The target is a sulfurtransferase TusA family protein from Thiomicrospira.

Target sequence: MFEVDLRGLVCPMPLIRLKKVLVEQRDVAEFKLLLSDRGALKDVPAFCHQAGLDAEVSKDEETLIIWVKRRQNTIEQDKI

Starting minibinder: GKYSATREFDKENNILTMTITIGDDVEVFRFDYNELAEFLSKSEIELLGEMIFTKYGEYSSMDDFRSAVVNKLKELLRRIQ

Structure prediction before any mutation:
Amino acid sequence: MFEVDLRGLVCPMPLIRLKKVLVEQRDVAEFKLLLSDRGALKDVPAFCHQAGLDAEVSKDEETLIIWVKRRQNTIEQDKI
Amino acid sequence: GKYSATREFDKENNILTMTITIGDDVEVFRFDYNELAEFLSKSEIELLGEMIFTKYGEYSSMDDFRSAVVNKLKELLRRIQ
């Protein structure tokens, strides 16, 4: 498990740091993001969806958490 | 609704902070230029900052404005692929 501490960051920096970690840690399948910006609860899943990643929002006590997972089967077969 | 915007540039750390008000909602947008420059050109960073500081008045809610900013950022990040 790879933990990414994004607390204290506000738009747009959580997405920038996430992009950097995804590029630098290509062999990591699952990331635990720690956040304090509630707006990132919408921003991060939207970014992940566009990037072909799964995002699951959770909460541990007072810390906002998003689990980001690389998809194992991302190739689409229904092309129009 | 009430609209206001302020900005402050920390030259020592190269950080732009923009505080935007739409109605009762106040949001802080912060650009760390050193980190942004890893993925965006200077002109792309300035385009995003200009959008934030000049276009907030076109939106009726902070949620819509923030979504528009994030959508623009996502567009810019895709173009570096």
């Amino acid at each position: 498990m790879f933990e990414v501490d994004l607390r204290g960051l506000v738009c747009p920096m959580p997405l920038i740091r996430l992009k950097k970690v995804l590029v630098e840690q290509r062999d990591v399948a699952e990331f635990k993001l720690l956040l304090s910006d509630r707006g990132a609860l919408k921003d991060v899943p939207a970014f992940c969806h566009q990037a072909g990643l799964d995002a699951e929002v959770s909460k541990d006590e007072e810390t906002l958490i998003i689990w980001v997972k690389r998809r194992q089967n991302t190739i689409e077969q229904d092309k129009i | 609704g009430k609209y206001s915007a302020t900005r402050e540039f920390d030259k020592e750390n190269n950080i732009l902070t923009m505080t935007i008000t739409i109605g009762d909602d106040v949001e802080v947008f912060r650009f760390d230029y050193n980190e942004l420059a890893e993925f965006l050109s200077k002109s792309e960073i300035e385009l995003l900052g200009e959008m934030i500081f000049t276009k907030y008045g076109e939106y009726s809610s902070m949620d819509d404005f923030r979504s528009a900013v994030v959508n623009k950022l996502k567009e810019l990040l895709r173009r570096i692929q």

All structures and binding outcomes here are predictions from modeled complexes, not measurements.

What happens with valine in place of the binder's Phe29 and isoleucine in place of its Leu73? The variant is computed to be strongly unfavorable. Val29, on strand 3, still meets the target's Cys11, while Ile73, on helix 3, keeps the target's Pro12 and Leu15 and adds Ile16. Losing the large ring may matter, but these contacts do not explain the drop. The starting design remains the parent.

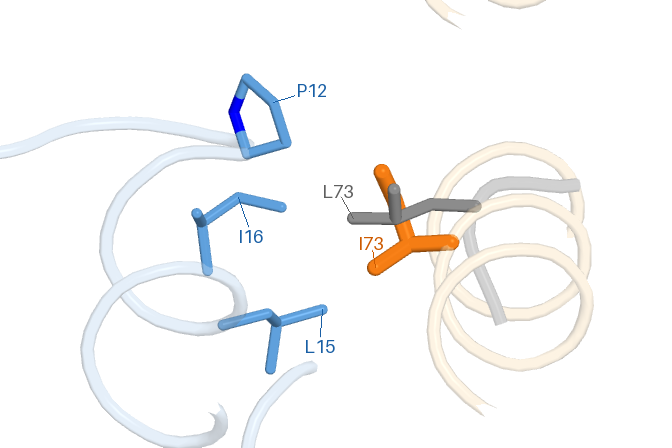
Isoleucine in place of Leu73 beside the target's Pro12, Leu15 and Ile16, with the old side chain gray, the new one orange and target residues blue. Dashes in these pictures mark polar contacts in a single prediction; some don't hold up in repeat predictions, and the text doesn't count them.

How about leucine in place of Glu38 and glutamine in place of Lys74? Predicted binding is essentially unchanged, and the parent stays. On helix 1, Leu38 touches the target's Lys20 but cannot form the old salt bridge. Gln74 keeps the target's Phe47 and Gln50 and adds a hydrogen bond to the Phe47 backbone, so the loss and gain may cancel.

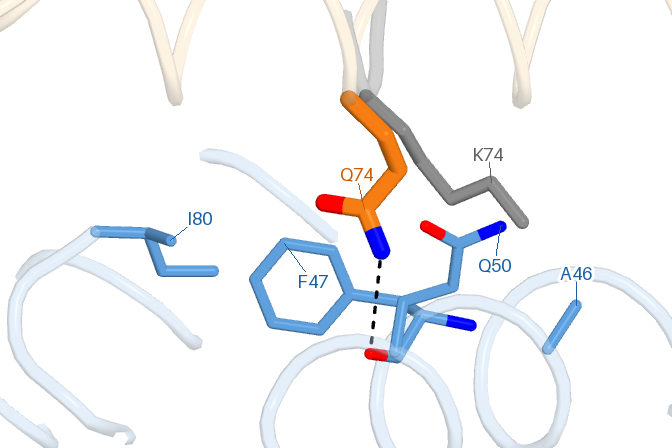
Glutamine in place of Lys74, with the target's Ala46, Phe47 and Gln50.

What of leucine in place of Arg30 and lysine in place of Phe31? This pair is computed to be highly unfavorable, and the model cannot place the binder reliably. In the parent, Arg30 rests on the target's Val10 and shares a backbone hydrogen bond with its Cys11, while Phe31 covers its Pro12. A charge probably suits that nonpolar spot poorly.

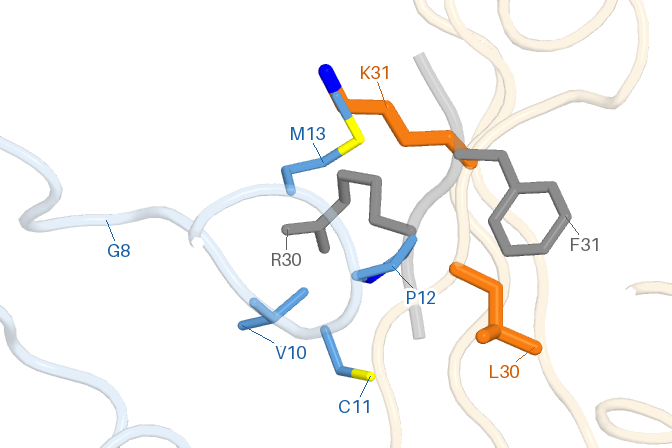
Leucine in place of Arg30 and lysine in place of Phe31, laid onto the parent's pose near the target's Val10, Cys11 and Pro12.

What do isoleucine in place of Val28 and phenylalanine in place of Leu77 do? They are computed to be unfavorable. Position 28 only grazes the target either way. Phe77 extends from the target's Ile16 to Lys19 and Phe47, but the binder's Leu73 trades the target's Pro12 for Ile16, hinting that the ring disturbs nearby packing.

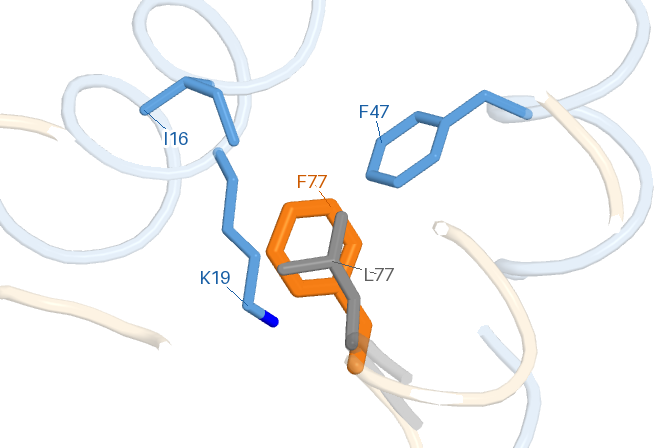
Phenylalanine in place of Leu77, with the target's Ile16, Lys19 and Phe47.

And alanine in place of Glu35, with isoleucine in place of Leu36? The computed effect is neutral, so neither is kept. Ala35 gives up a salt bridge to the target's Arg17, and Ile36 holds the target's Ile16 but loses Met13. That salt bridge appears dispensable.

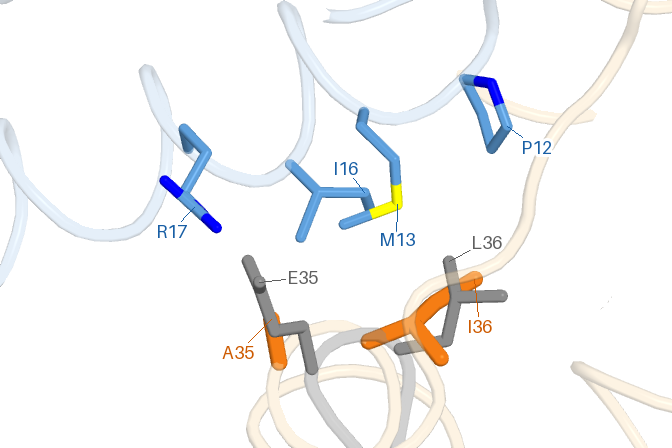
Isoleucine in place of Leu36 and alanine in place of Glu35, near the target's Met13, Ile16 and Arg17.

What comes of phenylalanine in place of Val69 and isoleucine in place of Lys74? The variant is computed to be favorable and becomes the parent. Where valine hardly reached the target's Cys11, Phe69 lies against both Cys11 and Pro12. Ile74 adds the target's Ala46 to Phe47 and Gln50, and the binder's Leu77 gains the target's Phe47 and a backbone hydrogen bond to Lys19. Fuller nonpolar coverage from helix 3 is the likely benefit, though neither mutation can be credited alone.

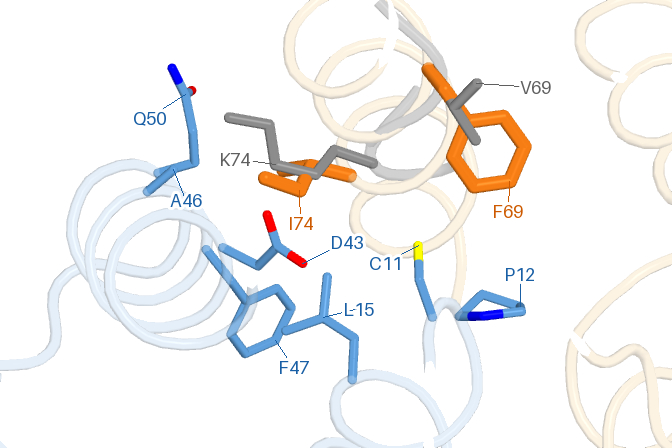
Isoleucine in place of Lys74 and phenylalanine in place of Val69, with the target's Cys11, Pro12, Ala46, Phe47 and Gln50.

How does glutamate fare in place of both Phe29 and Arg78? The result is computed to be unfavorable. Glu29 still touches the target's Cys11 and Glu78 its Gln50, so the contacts reveal little. As with valine earlier, losing the ring beside Cys11 may be costly.

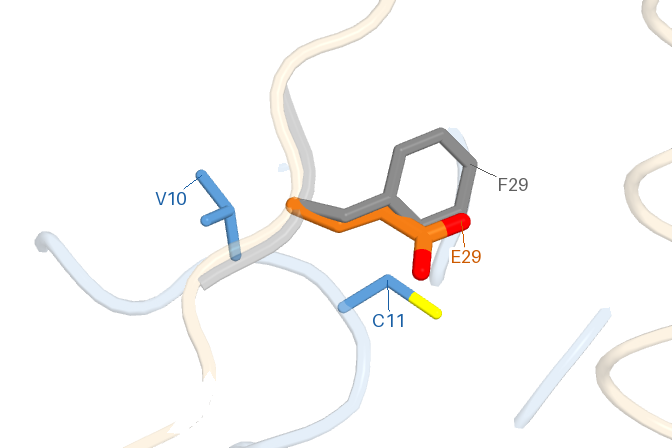
Glutamate in place of Phe29, beside the target's Val10 and Cys11.

What about threonine in place of Val70 and asparagine in place of Arg78? The prediction scarcely moves, and the parent stands. Threonine, shaped much like valine, stays against the target's Asp43 and adds a hydrogen bond to it. The shorter Asn78 largely loses hold of the target's Gln50.

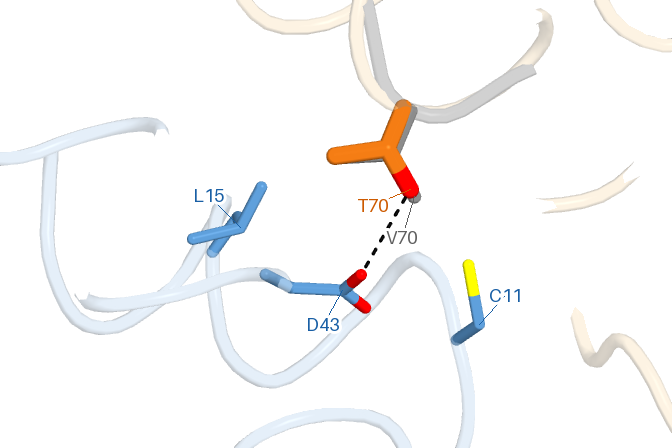
Threonine in place of Val70, with the target's Cys11, Leu15 and Asp43.

What follows from tyrosine in place of Arg30 and leucine in place of Asp32? This variant is computed to be about level with the parent and is not kept. Tyr30 adds the target's Leu9 to Val10 and preserves the bond to Cys11, which needs only backbone atoms. Leu32 meets the target's Met13 as aspartate did. Arginine thus seems optional at 30, casting more suspicion on the earlier Lys31.

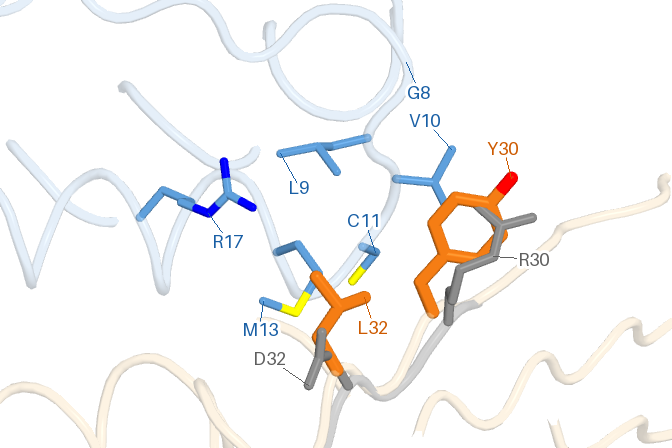
Tyrosine in place of Arg30 and leucine in place of Asp32, near the target's Leu9, Val10, Cys11 and Met13.

And isoleucine in place of Asp32, with phenylalanine in place of Leu36? Together they are computed to be unfavorable. Ile32 remains on the target's Met13, and Phe36 adds its Pro12 to Met13 and Ile16, but the binder's Arg30 slips off the target's Val10. The rigid ring or the branched isoleucine may nudge the strand.

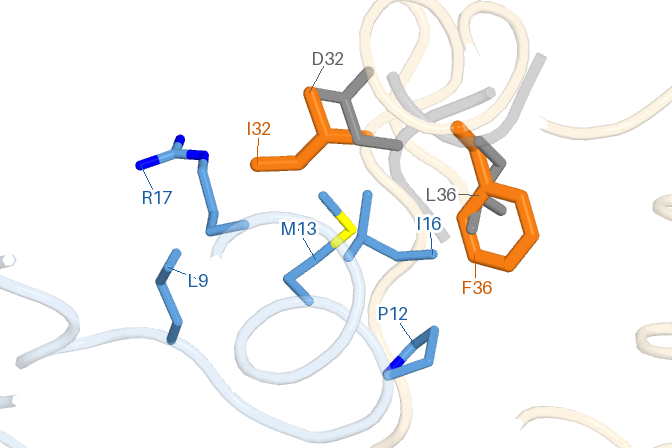
Phenylalanine in place of Leu36 and isoleucine in place of Asp32, with the target's Pro12, Met13 and Ile16.

What happens with leucine in place of Phe39 and aspartate in place of Val70? The computed outcome is unfavorable. Leu39 retains the target's Ile16, Lys19 and Lys20. Asp70, however, sets a negative charge beside the target's Asp43, and the binder's Arg66 loses its salt bridge to the target's Asp37. Repulsion is a plausible cause.

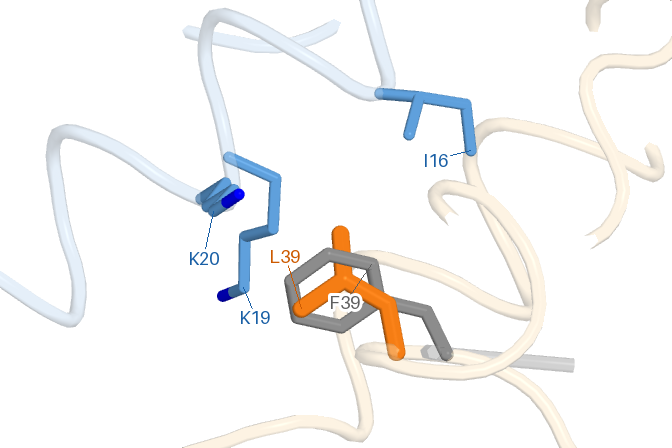
Leucine in place of Phe39, against the target's Ile16, Lys19 and Lys20.

How about tyrosine in place of Phe31 and asparagine in place of Val70? This is computed to be very unfavorable. Tyr31 still covers the target's Pro12 and Asn70 gains a hydrogen bond to its Asp43, although the binder's Leu77 loses the target's Ile16. Burying polar groups where nonpolar ones sat may cost more than the bond repays.

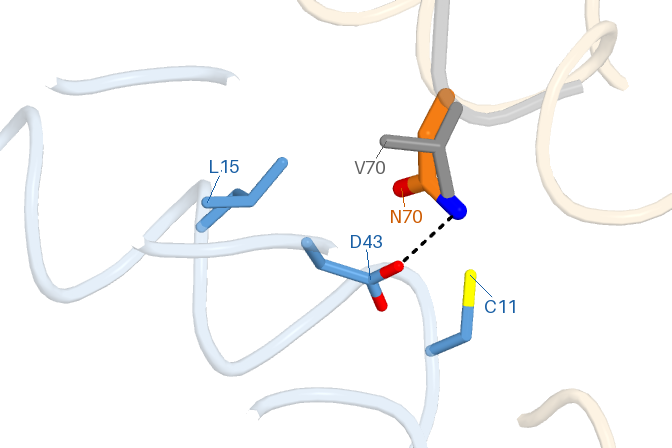
Asparagine in place of Val70, with the target's Cys11, Leu15 and Asp43.

What of lysine in place of Ile74 and glutamate in place of Leu77? The pair is computed to be strongly unfavorable, with no dependable binding arrangement. The starting design accommodated Lys74, so Glu77 is the likelier cause: it puts a charge where leucine lay among the target's greasy Leu15, Ile16 and Phe47.

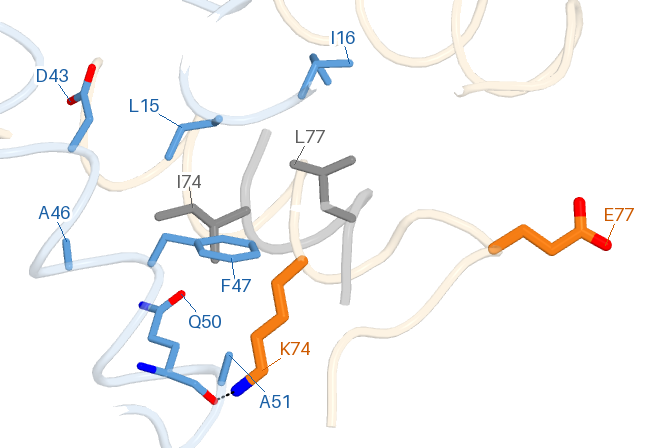
Lysine in place of Ile74 and glutamate in place of Leu77, with the target's Leu15, Ile16, Ala46 and Phe47.

What do glutamate in place of Asp63 and glutamine in place of Val70 bring? The change is computed to be unfavorable. Position 63 only brushes the target's Lys42 in either form. Gln70 hydrogen bonds to the target's Asp43 but no longer sits snugly against it, while the binder's Phe69 and Leu77 lose the target's Pro12 and Phe47, respectively. Valine's compact shape may matter more than a hydrogen bond.

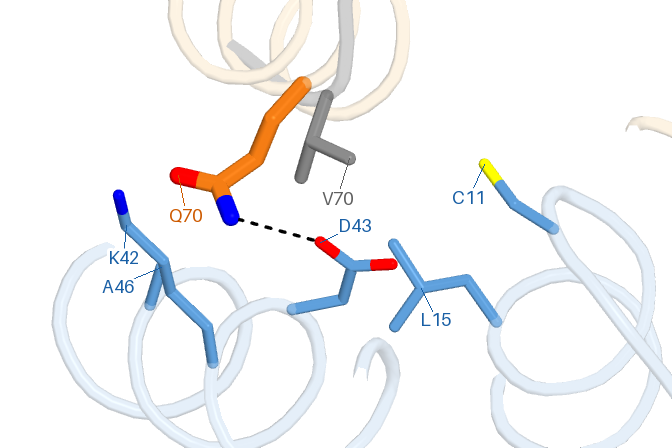
Glutamine in place of Val70, near the target's Lys42, Asp43 and Ala46.

And isoleucine in place of Glu38, with tyrosine in place of Leu77? The variant is computed to be markedly unfavorable. Ile38 loses the salt bridge to the target's Lys20, though that loss was tolerated in the Leu38 variant. Tyr77 gives up the target's Leu15 and the backbone hydrogen bond to Lys19. As with Phe77, the binder's Leu73 leaves the target's Pro12, suggesting that rings crowd this site.

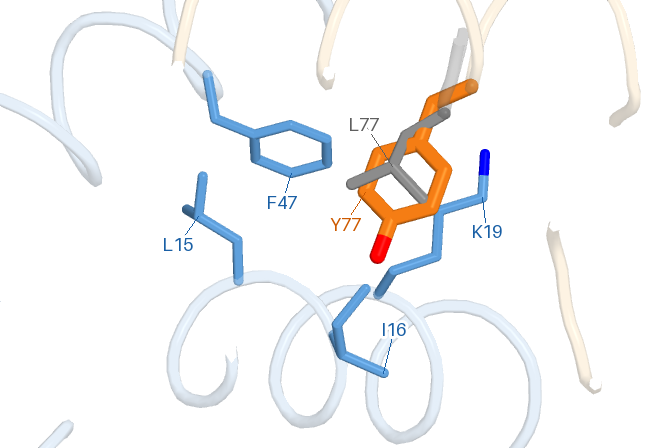
Tyrosine in place of Leu77, with the target's Leu15, Ile16, Lys19 and Phe47.

What comes of methionine in place of Leu36 and lysine in place of Arg78? No real difference is computed, and the parent is retained. Flexible Met36 adds the target's Pro12 to Met13 and Ile16, while Lys78 meets the target's Gln50 much as arginine did.

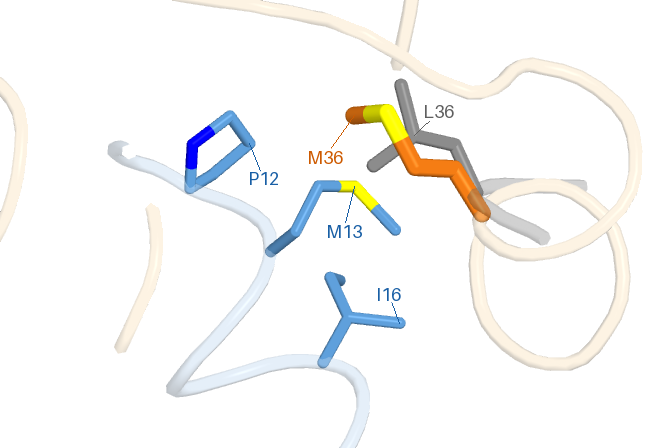
Methionine in place of Leu36, with the target's Pro12, Met13 and Ile16.

How do tryptophan in place of Val28 and tyrosine in place of Arg66 fare? They are computed to be heavily unfavorable. Trp28 stays at the fringe of the interface. Arg66 formed salt bridges with the target's Asp37 and Asp43, whereas Tyr66 offers that pair only a hydrogen bond to Asp43. The acidic patch probably needs a positive partner.

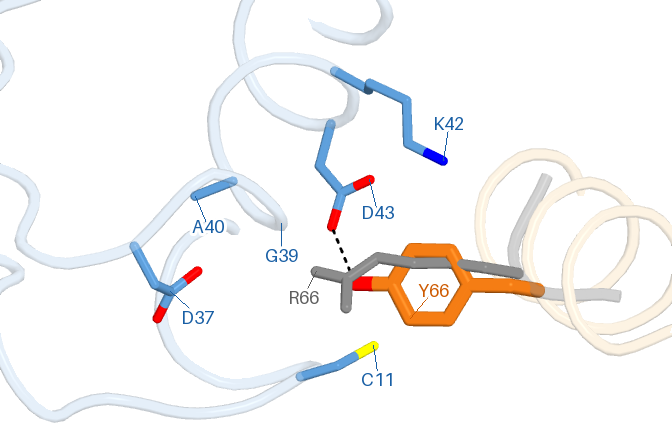
Tyrosine in place of Arg66, with the target's Cys11, Asp37 and Asp43.

What happens with methionine in place of Leu36 and leucine in place of Arg78? This combination is computed to be favorable and is carried forward. Met36 again spans the target's Pro12, Met13 and Ile16, and Leu78 reaches the target's Phe47 and Ala51 as well as Gln50. Since Met36 with Lys78 was neutral, leucine appears to make the difference, probably by extending the nonpolar face of helix 3.

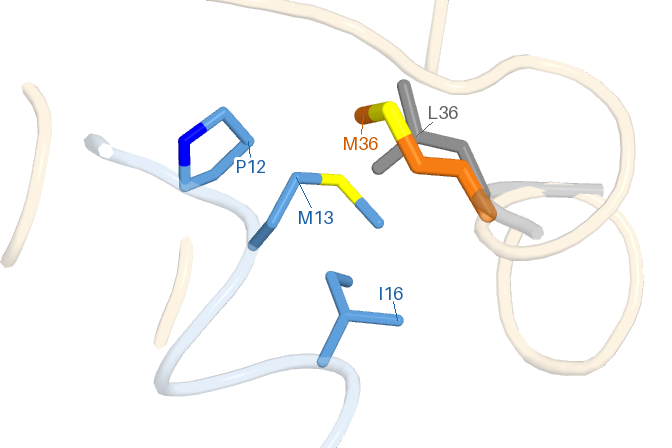
Methionine in place of Leu36, beside the target's Pro12, Met13 and Ile16.

That variant is the best overall. It carries Met36, Phe69, Ile74 and Leu78, and is predicted to bind far better than the starting design, with a confidently modeled interface.

Final sequence: GKYSATREFDKENNILTMTITIGDDVEVFRFDYNEMAEFLSKSEIELLGEMIFTKYGEYSSMDDFRSAFVNKLIELLLRIQ

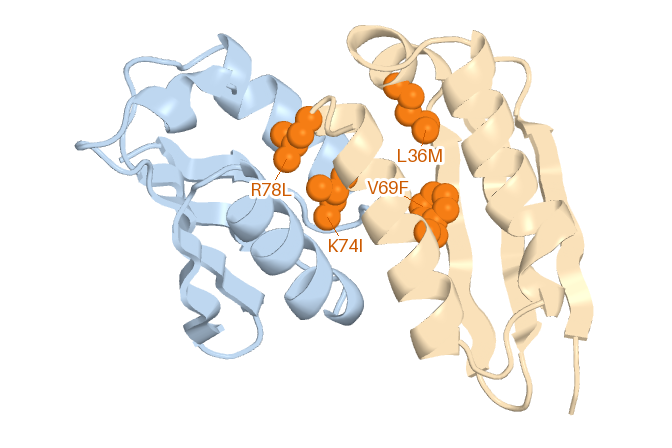
The final complex, with the target pale blue, the binder pale orange and the side chains that differ from the start as orange spheres.

The predictions favor a binder that covers two nonpolar areas of this target. Around the target's Cys11 and Pro12, they favor phenylalanines at binder positions 29, 31 and 69, with a backbone hydrogen bond from position 30. Across the target's Leu15, Ile16 and Phe47, they favor aliphatic side chains: Leu73, Ile74, Leu77 and Leu78, with methionine or leucine at 36 beside Ile16. The binder's Arg66 should stay to pair with the target's Asp37 and Asp43, and position 70 is best kept compact, as valine or threonine. The salt bridges from binder positions 35 and 38 look more negotiable.

Since every mutation came in a pair, the warnings are inferences. The predictions argue against polar or charged groups at 31, a ring or a charge at 77, and aspartate or an amide at 70. Extra contacts or a new hydrogen bond do not by themselves promise better predicted binding.